Nanobody mutations against Bacillales RuvC

A protein surface that mixes charged and oily side chains poses a chemical problem: a binder has to cover the oily parts without stripping water from a charge and leaving it unpartnered. The surface here belonged to RuvC from Bacillales, a nuclease that cuts Holliday junctions, and the binder was a 123-residue nanobody. All structures below, and every gain, loss or tie in binding, were computed rather than measured.

Target sequence, possibly a single domain: MPRYVGIDPSTKTGFVVLDEDGEVWEARELEGLGENPERMHYLICQVGELIQPGDRVAIEGFGFASQRGFELGGIGWGIRLNLYARDIRYTEIAPSQLKKFTGAGGTAAKEVVAVETYKRWGFQHKSNNVTDAFVLAQIVRAMHEPVKLIKVQQEVIQKLRG

Starting nanobody: QVQLQESGGGLVQAGGSLRVSCAASGRISYFAAIAWFRQAPGKEREFLAAMFITGRTEYGDSVRGRFTISRDYAKNSVDLQLDGLRPEDTAVYYCAAQFWFTFSLGESAFDYWGQGTQVTVSS

Folding the sequences together gives this model.
């Protein structure tokens, strides 16, 4: 079974797995345990443990603010370096691309993204990070499966393919 | 330097039980996984069981149902309970650790190794 994995790195990391039909197999908010640096190590290892060889992975790209945050930068690069060391390829998805893929504007507020996600896929979650991870997984699924896409979604996929 | 030390090996009759323990010089929470391997004379090193940082466990096919891996943060140890022992379980038992999870449980994925503890099962 192909697996489409969306990861929204944060201190409460969103993690979602979809199958080829878009059915949710995992939808979790992941946290570290203890205090840094153990806390960050635990979180990175937890994410890495849930990813399998052959998974098609999408990770939310750094925003300007998150790239300047020491803890968020550490989590984001820790996950990426873990995947790199394992030769697991991943797709970077800009925050604006994630938002556009829901049908919202590229600068839309989180509340709008959540509403559009529910309208489009019937998916809702108390964690915005899990909601974002769900959309990331849908994007990477759409890159590999024959998914019916609206125009703005086609534009996002076209740009990611290159 | 990370150091792993096995203990609890010895001589036991077939059908008996034994518990081997792995102590680390640093906190066992520093590692993504701690695993047990064994090596009989003239054979390749064989994976037995792994304990992941999250508490997930994996077992080799030859020992599933007979061996049980456990973790005790208070004692800072990862133990392997060996039940239903057979003469073919005779081997040196090794503790190994990997710092980063690589999704591999082959011996080359483990960065740190103990000296080993001998387990001998008599018929």
């Amino acid at each position: 079974m192909p697996r489409y994995v969306g990861i929204d790195p944060s201190t409460k990391t969103g993690f979602v797995v979809l199958d080829e039909d878009g059915e949710v197999w995992e939808a979790r908010e992941l946290e570290g345990l203890g205090e840094n640096p153990e806390r960050m190590h635990y979180l990175i290892c937890q994410v890495g443990e849930l990813i399998q060889p052959g998974d098609r992975v999408a990770i939310e790209g750094f925003g300007f603010a998150s790239q300047r945050g020491f803890e968020l930068g550490g989590i984001g690069w820790g996950i990426r370096l873990n995947l790199y060391a394992r030769d697991i390829r991943y797709t970077e998805i800009a925050p604006s691309q994630l938002k556009k893929f829901t049908g919202a504007g590229g600068t839309a507020a989180k509340e709008v993204v959540a509403v559009e996600t529910y309208k489009r896929w019937g998916f809702q979650h108390k964690s915005n990070n899990v909601t974002d991870a769900f959309v990331l997984a849908q994007i990477v699924r759409a890159m590999h499966e024959p998914v019916k896409l609206i125009k703005v979604q086609q534009e996002v996929i076209q740009k990611l393919r290159g | 330097q990370v150091q792993l030390q096995e203990s609890g090996g010895g001589l036991v009759q077939a059908g008996g039980s034994l518990r081997v323990s792995c102590a680390a010089s640093g906190r066992i929470s520093y590692f993504a996984a701690i695993a047990w391997f064994r090596q009989a004379p003239g054979k390749e090193r064989e994976f037995l069981a792994a304990m992941f940082i999250t508490g997930r466990t994996e077992y080799g096919d030859s020992v599933r149902g007979r061996f049980t891996i456990s973790r005790d943060y208070a004692k800072n140890s990862v133990d392997l309970q060996l039940d239903g022992l057979r003469p073919e379980d005779t081997a040196v038992y090794y503790c190994a650790a990997q710092f980063w999870f690589t999704f591999s449980l082959g011996e080359s994925a483990f960065d740190y190794w103990g000296q080993g503890t001998q387990v001998t099962v008599s018929s």

Residues were numbered sequentially along each chain, not by an antibody scheme. Every mutation was in the nanobody, and each variant was built on and compared with the current lead. The first lead was the starting design, which could not be placed on the target with confidence.

As for E58D/Q98P/F101Y/T102G, the binder ended up with about the same predicted binding as before. The mutations shortened an acid in CDR2 and gave CDR3 a rigid proline, an extra hydroxyl and a flexible glycine. Neither design had a reliable placement, so no contacts could be compared, and the lead did not change.

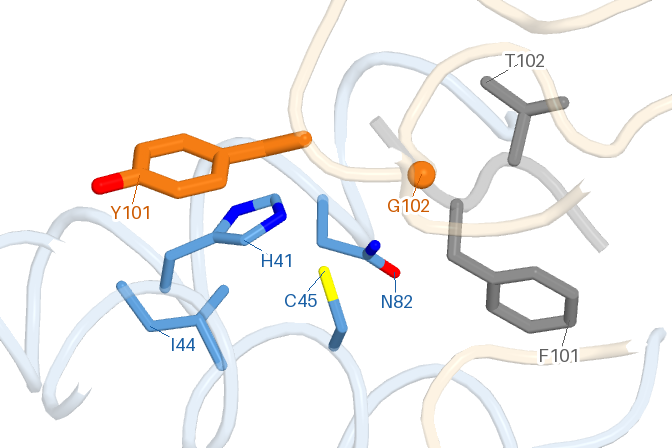
F101Y and T102G with target His41, Ile44, Cys45 and Asn82, the old binder overlaid on the new pose (in close-ups, old side chains are gray, new ones orange and target residues blue). Each close-up shows one of several predicted models, with close polar atoms joined by dashes; the text counts only contacts that most of the models share.

Due to I53F/R56Y/F101L/F103L, the modeled interaction was undermined. CDR2 gained two aromatic rings and lost a positive charge, while CDR3 traded two rings for leucines. With the binding geometry still uncertain, the loss could not be traced to any one mutation, and the set was dropped.

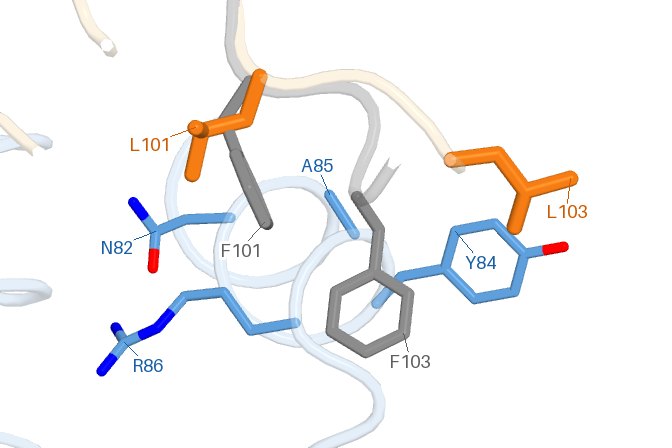
F101L and F103L with target Asn82, Tyr84, Ala85 and Arg86, the old binder overlaid on the new pose.

Under Y30R, predicted binding to the target was essentially unaffected. Replacing a CDR1 aromatic ring with a long, positive side chain did not settle the nanobody on a site, and the starting design remained the lead.

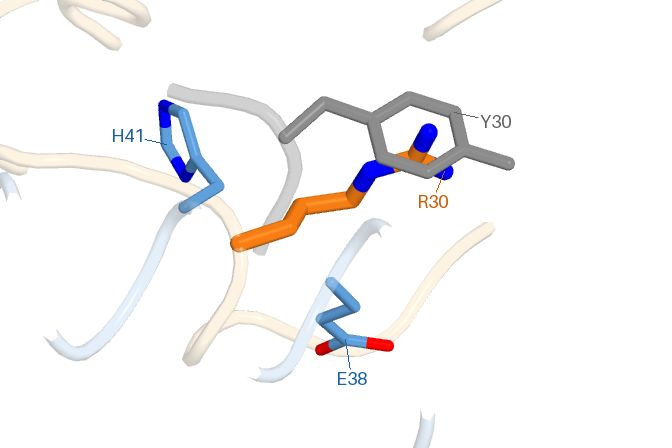
Y30R with target Glu38 and His41.

Here I53D lowered predicted binding and was not kept. It put a short acid in place of a branched hydrocarbon in CDR2. The position may have preferred an oily side chain, although there were no trustworthy contacts to support that inference.

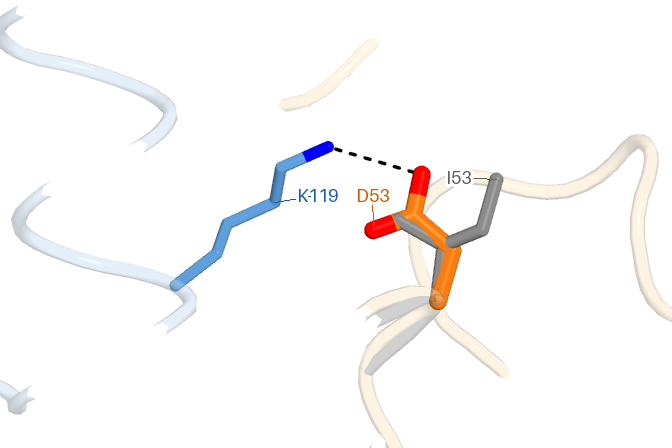
I53D with target Lys119, the old binder overlaid on the new pose.

The R27S/A32S/F52W/I53A variant's predicted affinity for the target decreased. It placed two serines in CDR1, enlarged the CDR2 ring at position 52 and trimmed its neighbor to a methyl group. The pose stayed unresolved, leaving the cause open, and none of these mutations was retained.

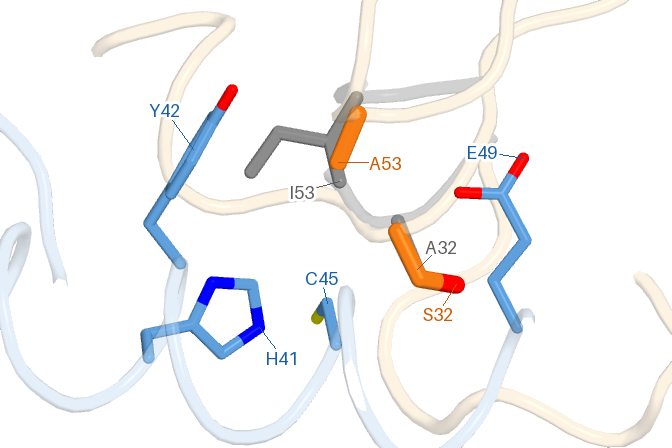
I53A and A32S with target His41, Tyr42, Cys45 and Glu49.

It would seem that F99H/W100V/F101D/T102W left computed affinity lower. This rewrite of CDR3 turned three consecutive hydrophobic aromatics into smaller or more polar residues and put a tryptophan after them. Losing those rings may have removed useful packing surface, but no dependable model showed it. The set was discarded.

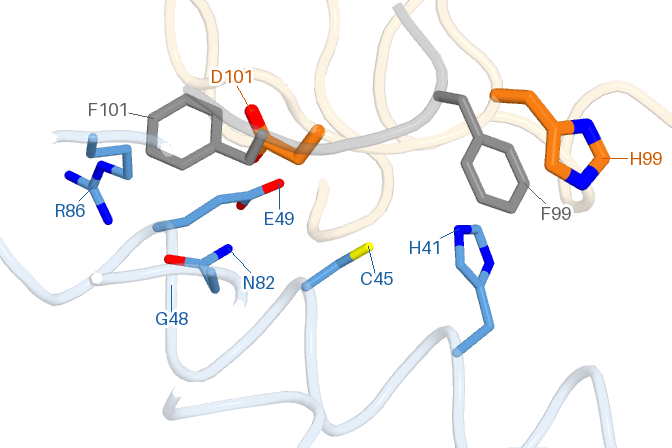
F101D and F99H with target His41, Cys45, Gly48, Glu49, Asn82 and Arg86.

As for Y30R/I53F/F99N/F103I, the binder was predicted to bind worse. All three loops changed, with CDR3 giving up two phenylalanines. Y30R had been neutral alone, which cast suspicion on the other mutations or their combination, but again no contacts could be assigned. The starting design was still the lead.

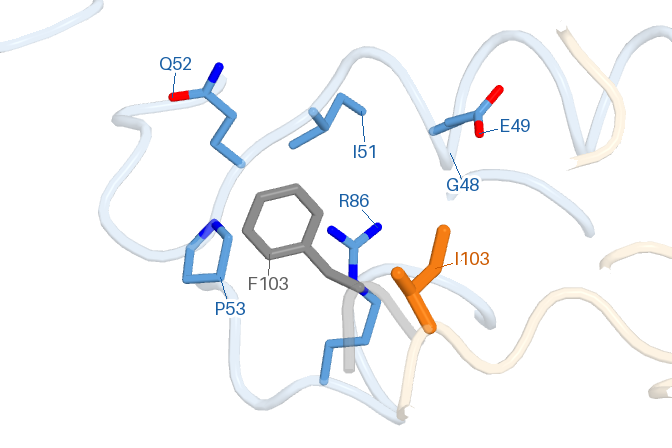
F103I with target Gly48, Glu49, Ile51, Gln52, Pro53 and Arg86.

Due to F103N, the predicted interaction was reinforced. The nanobody now took up a credible pose, in which Asn103 of CDR3 lay against the target's Arg86 and hydrogen-bonded to it. An amide oxygen can accept a hydrogen bond from arginine, so the gain plausibly came from giving that charged group a polar partner. This variant became the current lead.

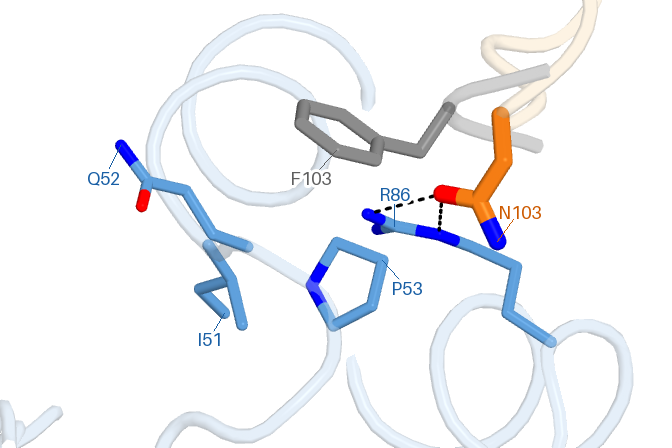
F103N with target Ile51, Gln52, Pro53 and Arg86.

Under I53L, modeled binding was little changed. The binder's Ile53 had rested on the target's Tyr42, Cys45 and Gln46. Leucine kept Tyr42 and Cys45, lost Gln46 and added a hydrogen bond involving the backbone with the target's Glu49. The two isomers seemed to cover this helical patch about equally well, and isoleucine stayed.

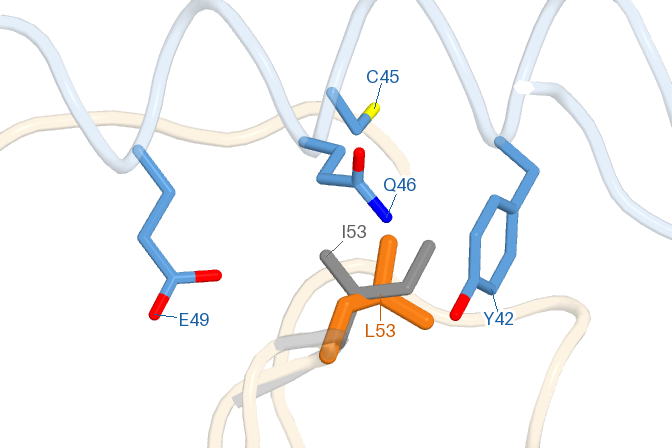
I53L with target Tyr42, Cys45, Gln46 and Glu49.

Here F101Y raised predicted binding. Before and after, the CDR3 ring lay on the target's Gly48, Glu49 and Arg86, and the residue made a backbone hydrogen bond with the target's Asn82. Glycine leaves room for a ring on a helix surface, and a hydroxyl might suit the charged neighbors, but the unchanged contacts did not explain the gain. F101Y, earlier part of a neutral group in a different background, joined the lead.

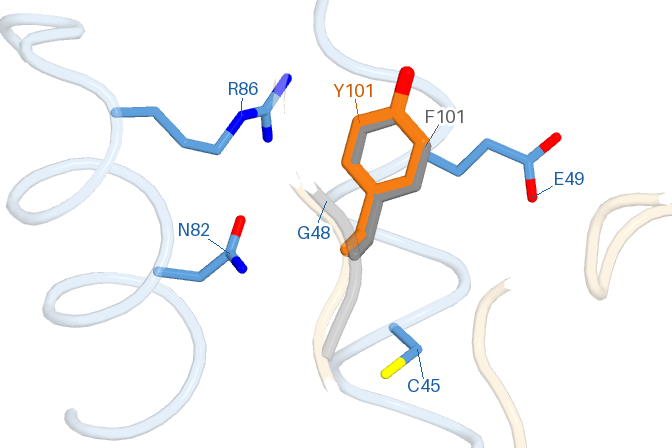
F101Y with target Cys45, Gly48, Glu49, Asn82 and Arg86.

The N103D variant's predicted affinity increased greatly. In the current lead, Asn103 had packed against the target's Arg86 and hydrogen-bonded to both its side chain and its backbone. Asp103 instead formed a salt bridge with Arg86, still packed against it and also reached the target's Pro53. Since aspartate and asparagine are nearly the same size, the negative charge facing the arginine was the likely source of the gain. The mutation was carried forward.

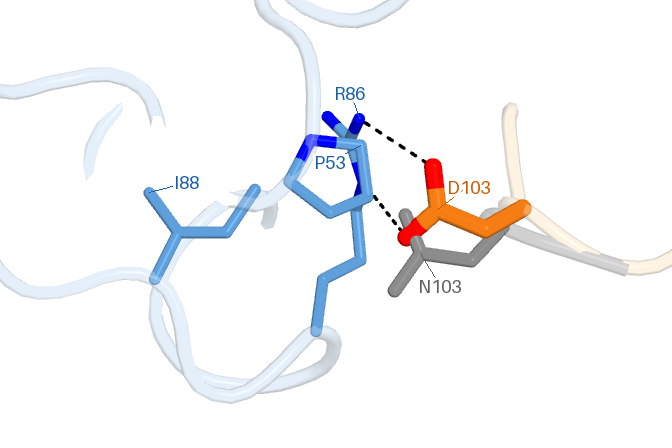
N103D with target Pro53, Arg86 and Ile88.

It would seem that S29N/Y30F/I34T/S108G left computed affinity higher. In CDR1, Ser29 had only grazed the target's Leu33 and Tyr42, while Tyr30 leaned on the target's Glu38. Afterward the partners were exchanged: Asn29 met Glu38 with side-chain and backbone hydrogen bonds, and Phe30 settled on Leu33 and Tyr42. Matching an amide to an acid and a nonpolar ring to an oily patch was a plausible cause. Binder positions 34 and 108 made no lasting target contact in either design, though indirect effects were possible. No mutation could be credited alone, and all four entered the lead.

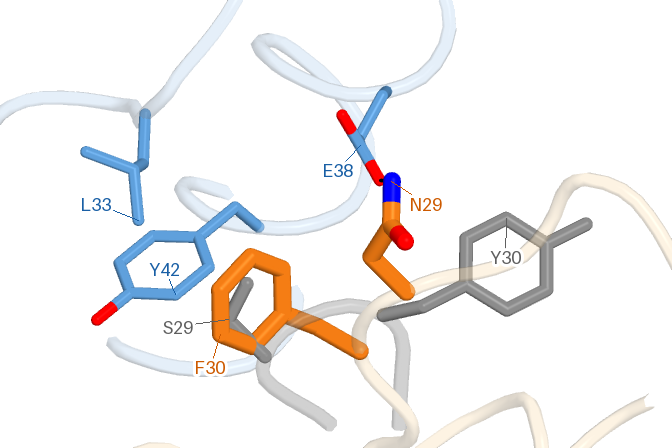
Y30F and S29N with target Leu33, Glu38 and Tyr42.

As for F99E, the binder ended up with weaker predicted binding. Phe99 in CDR3 had packed against the target's His41 and shared a backbone hydrogen bond with it. Glutamate kept that bond and added one through its side chain, but gave up the packing. Elsewhere, the binder's Asn29 lost its hydrogen bonds to the target's Glu38, while its Ile53 gained a backbone hydrogen bond with Glu49. The ring apparently offered more than the new polar contacts did, perhaps partly by steadying CDR1. Phe99 was kept.

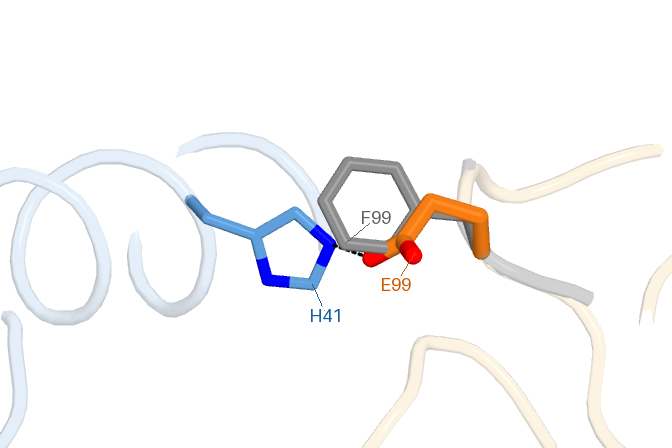
F99E with target His41.

Due to R27Q/F30Q/T54R/Y101L, the predicted interaction was severely undermined, and the nanobody no longer had a convincing placement. In the lead, Arg27 had only brushed the target's Glu38, but the other three residues were well engaged. Phe30 covered Leu33 and Tyr42, Thr54 lay on Gln46 and Glu49 and hydrogen-bonded to the latter, and Tyr101 spanned Gly48, Glu49 and Arg86. Removing two rings while putting a long arginine in place of a compact threonine probably disturbed all three loops at once. The lead was unchanged.

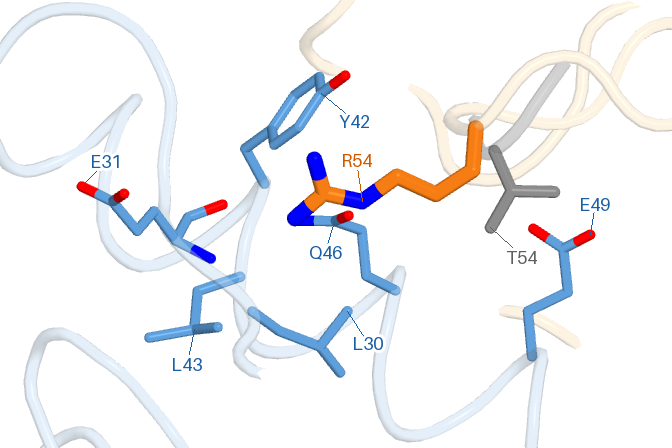
T54R with target Leu30, Glu31, Tyr42, Leu43, Gln46 and Glu49, the variant overlaid on the earlier design's pose.

Under N29S/F30R/A32P/I53L, predicted binding was far worse. Ser29 lost the hydrogen bonds to the target's Glu38, and Arg30 left the Leu33 and Tyr42 patch, making only glancing contact with Glu38 and His41. The binder's Pro32 touched the target's Cys45 as alanine had, and its Leu53 kept isoleucine's packing and added a backbone hydrogen bond with Glu49. The binder's Thr54 shifted its packing from Gln46 to Leu50, and its Arg27 gained a salt bridge with Glu38. Because I53L had been neutral alone, CDR1 was the likelier source of the loss, through its missing contacts or the proline's constraint on the loop. The variant was set aside.

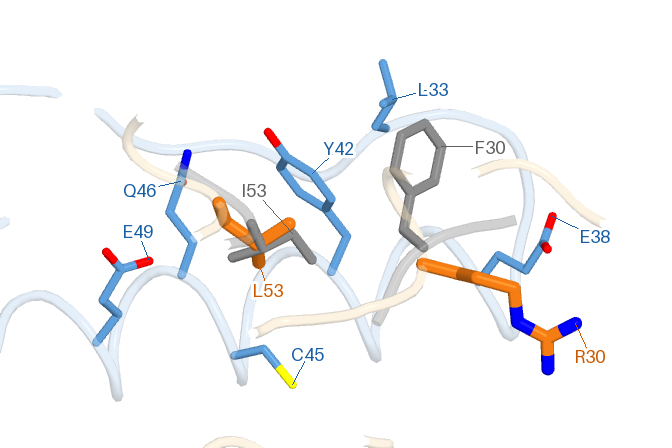
I53L and F30R with target Leu33, Glu38, Tyr42, Cys45, Gln46 and Glu49.

Here N29A/F30S/T54V/Y101R lowered predicted binding sharply. Ala29 lost its hold on the target's Glu38 and merely skimmed Tyr42, while Ser30 exchanged ring packing for a backbone hydrogen bond with His41. Val54, shaped like threonine but lacking the hydroxyl, still rested on the target's Gln46 and Glu49 but made no hydrogen bonds, and neighboring Ile53 lost touch with Gln46. Arg101 formed a salt bridge with Glu49 in place of tyrosine's broad packing and its bond with Asn82. The new charge pair evidently could not offset these combined losses, and the variant was dropped.

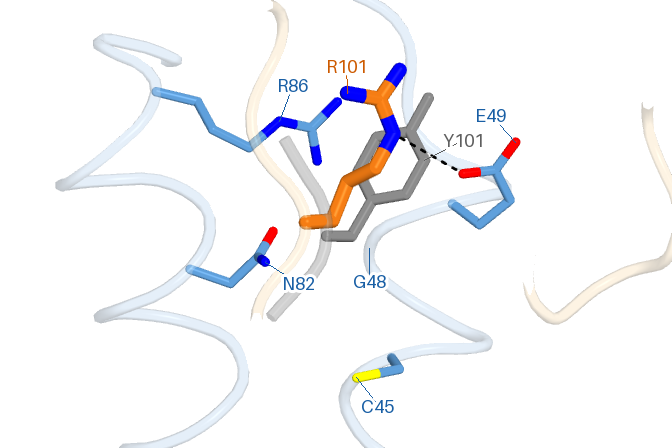
Y101R with target Cys45, Gly48, Glu49, Asn82 and Arg86.

The best design overall carried S29N/Y30F/I34T/F101Y/F103D/S108G relative to the start. It had a confidently modeled interface and far better predicted binding than the starting nanobody.

Final sequence: QVQLQESGGGLVQAGGSLRVSCAASGRINFFAATAWFRQAPGKEREFLAAMFITGRTEYGDSVRGRFTISRDYAKNSVDLQLDGLRPEDTAVYYCAAQFWYTDSLGEGAFDYWGQGTQVTVSS

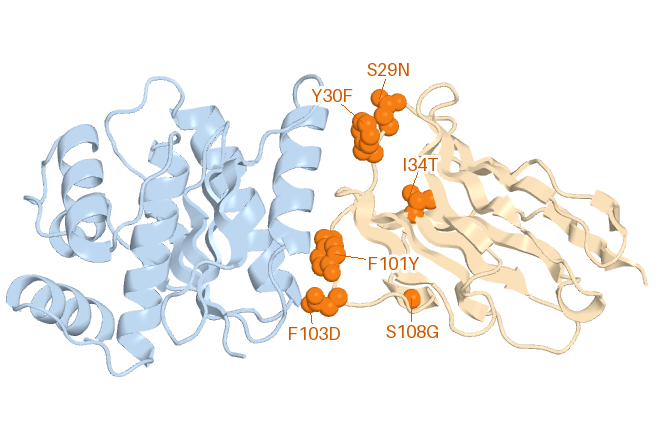
The whole final complex, with the target pale blue, the binder pale orange and the side chains that differ from the start as orange spheres.

Against this target, the predictions favored nonpolar cover along the helix from Glu38 to Glu49, with polar partners for the charges around it. The clearest preference was for a short acid at binder position 103, facing the target's Arg86. Also in CDR3, tyrosine was preferred to phenylalanine at 101, over Gly48 and Glu49, and phenylalanine to glutamate at 99, against His41. The binder's Trp100 covered His41, Ile44 and Cys45, although it was never changed alone.

In CDR2, the models favored isoleucine or leucine at 53, on the target's Tyr42 and Cys45. The target's Glu49 was met by the binder's Phe52 ring, Thr54 hydroxyl and Arg56 charge, none of them tested singly. In CDR1, the favored arrangement, also supported only by grouped mutations, had an amide at 29 for Glu38, a nonpolar ring at 30 for Leu33 and Tyr42, and alanine at 32 against Cys45. The predictions argued against acids at binder positions 53 and 99 and against removing several packing rings or hydrogen-bonding groups together, even where a new salt bridge appeared in exchange.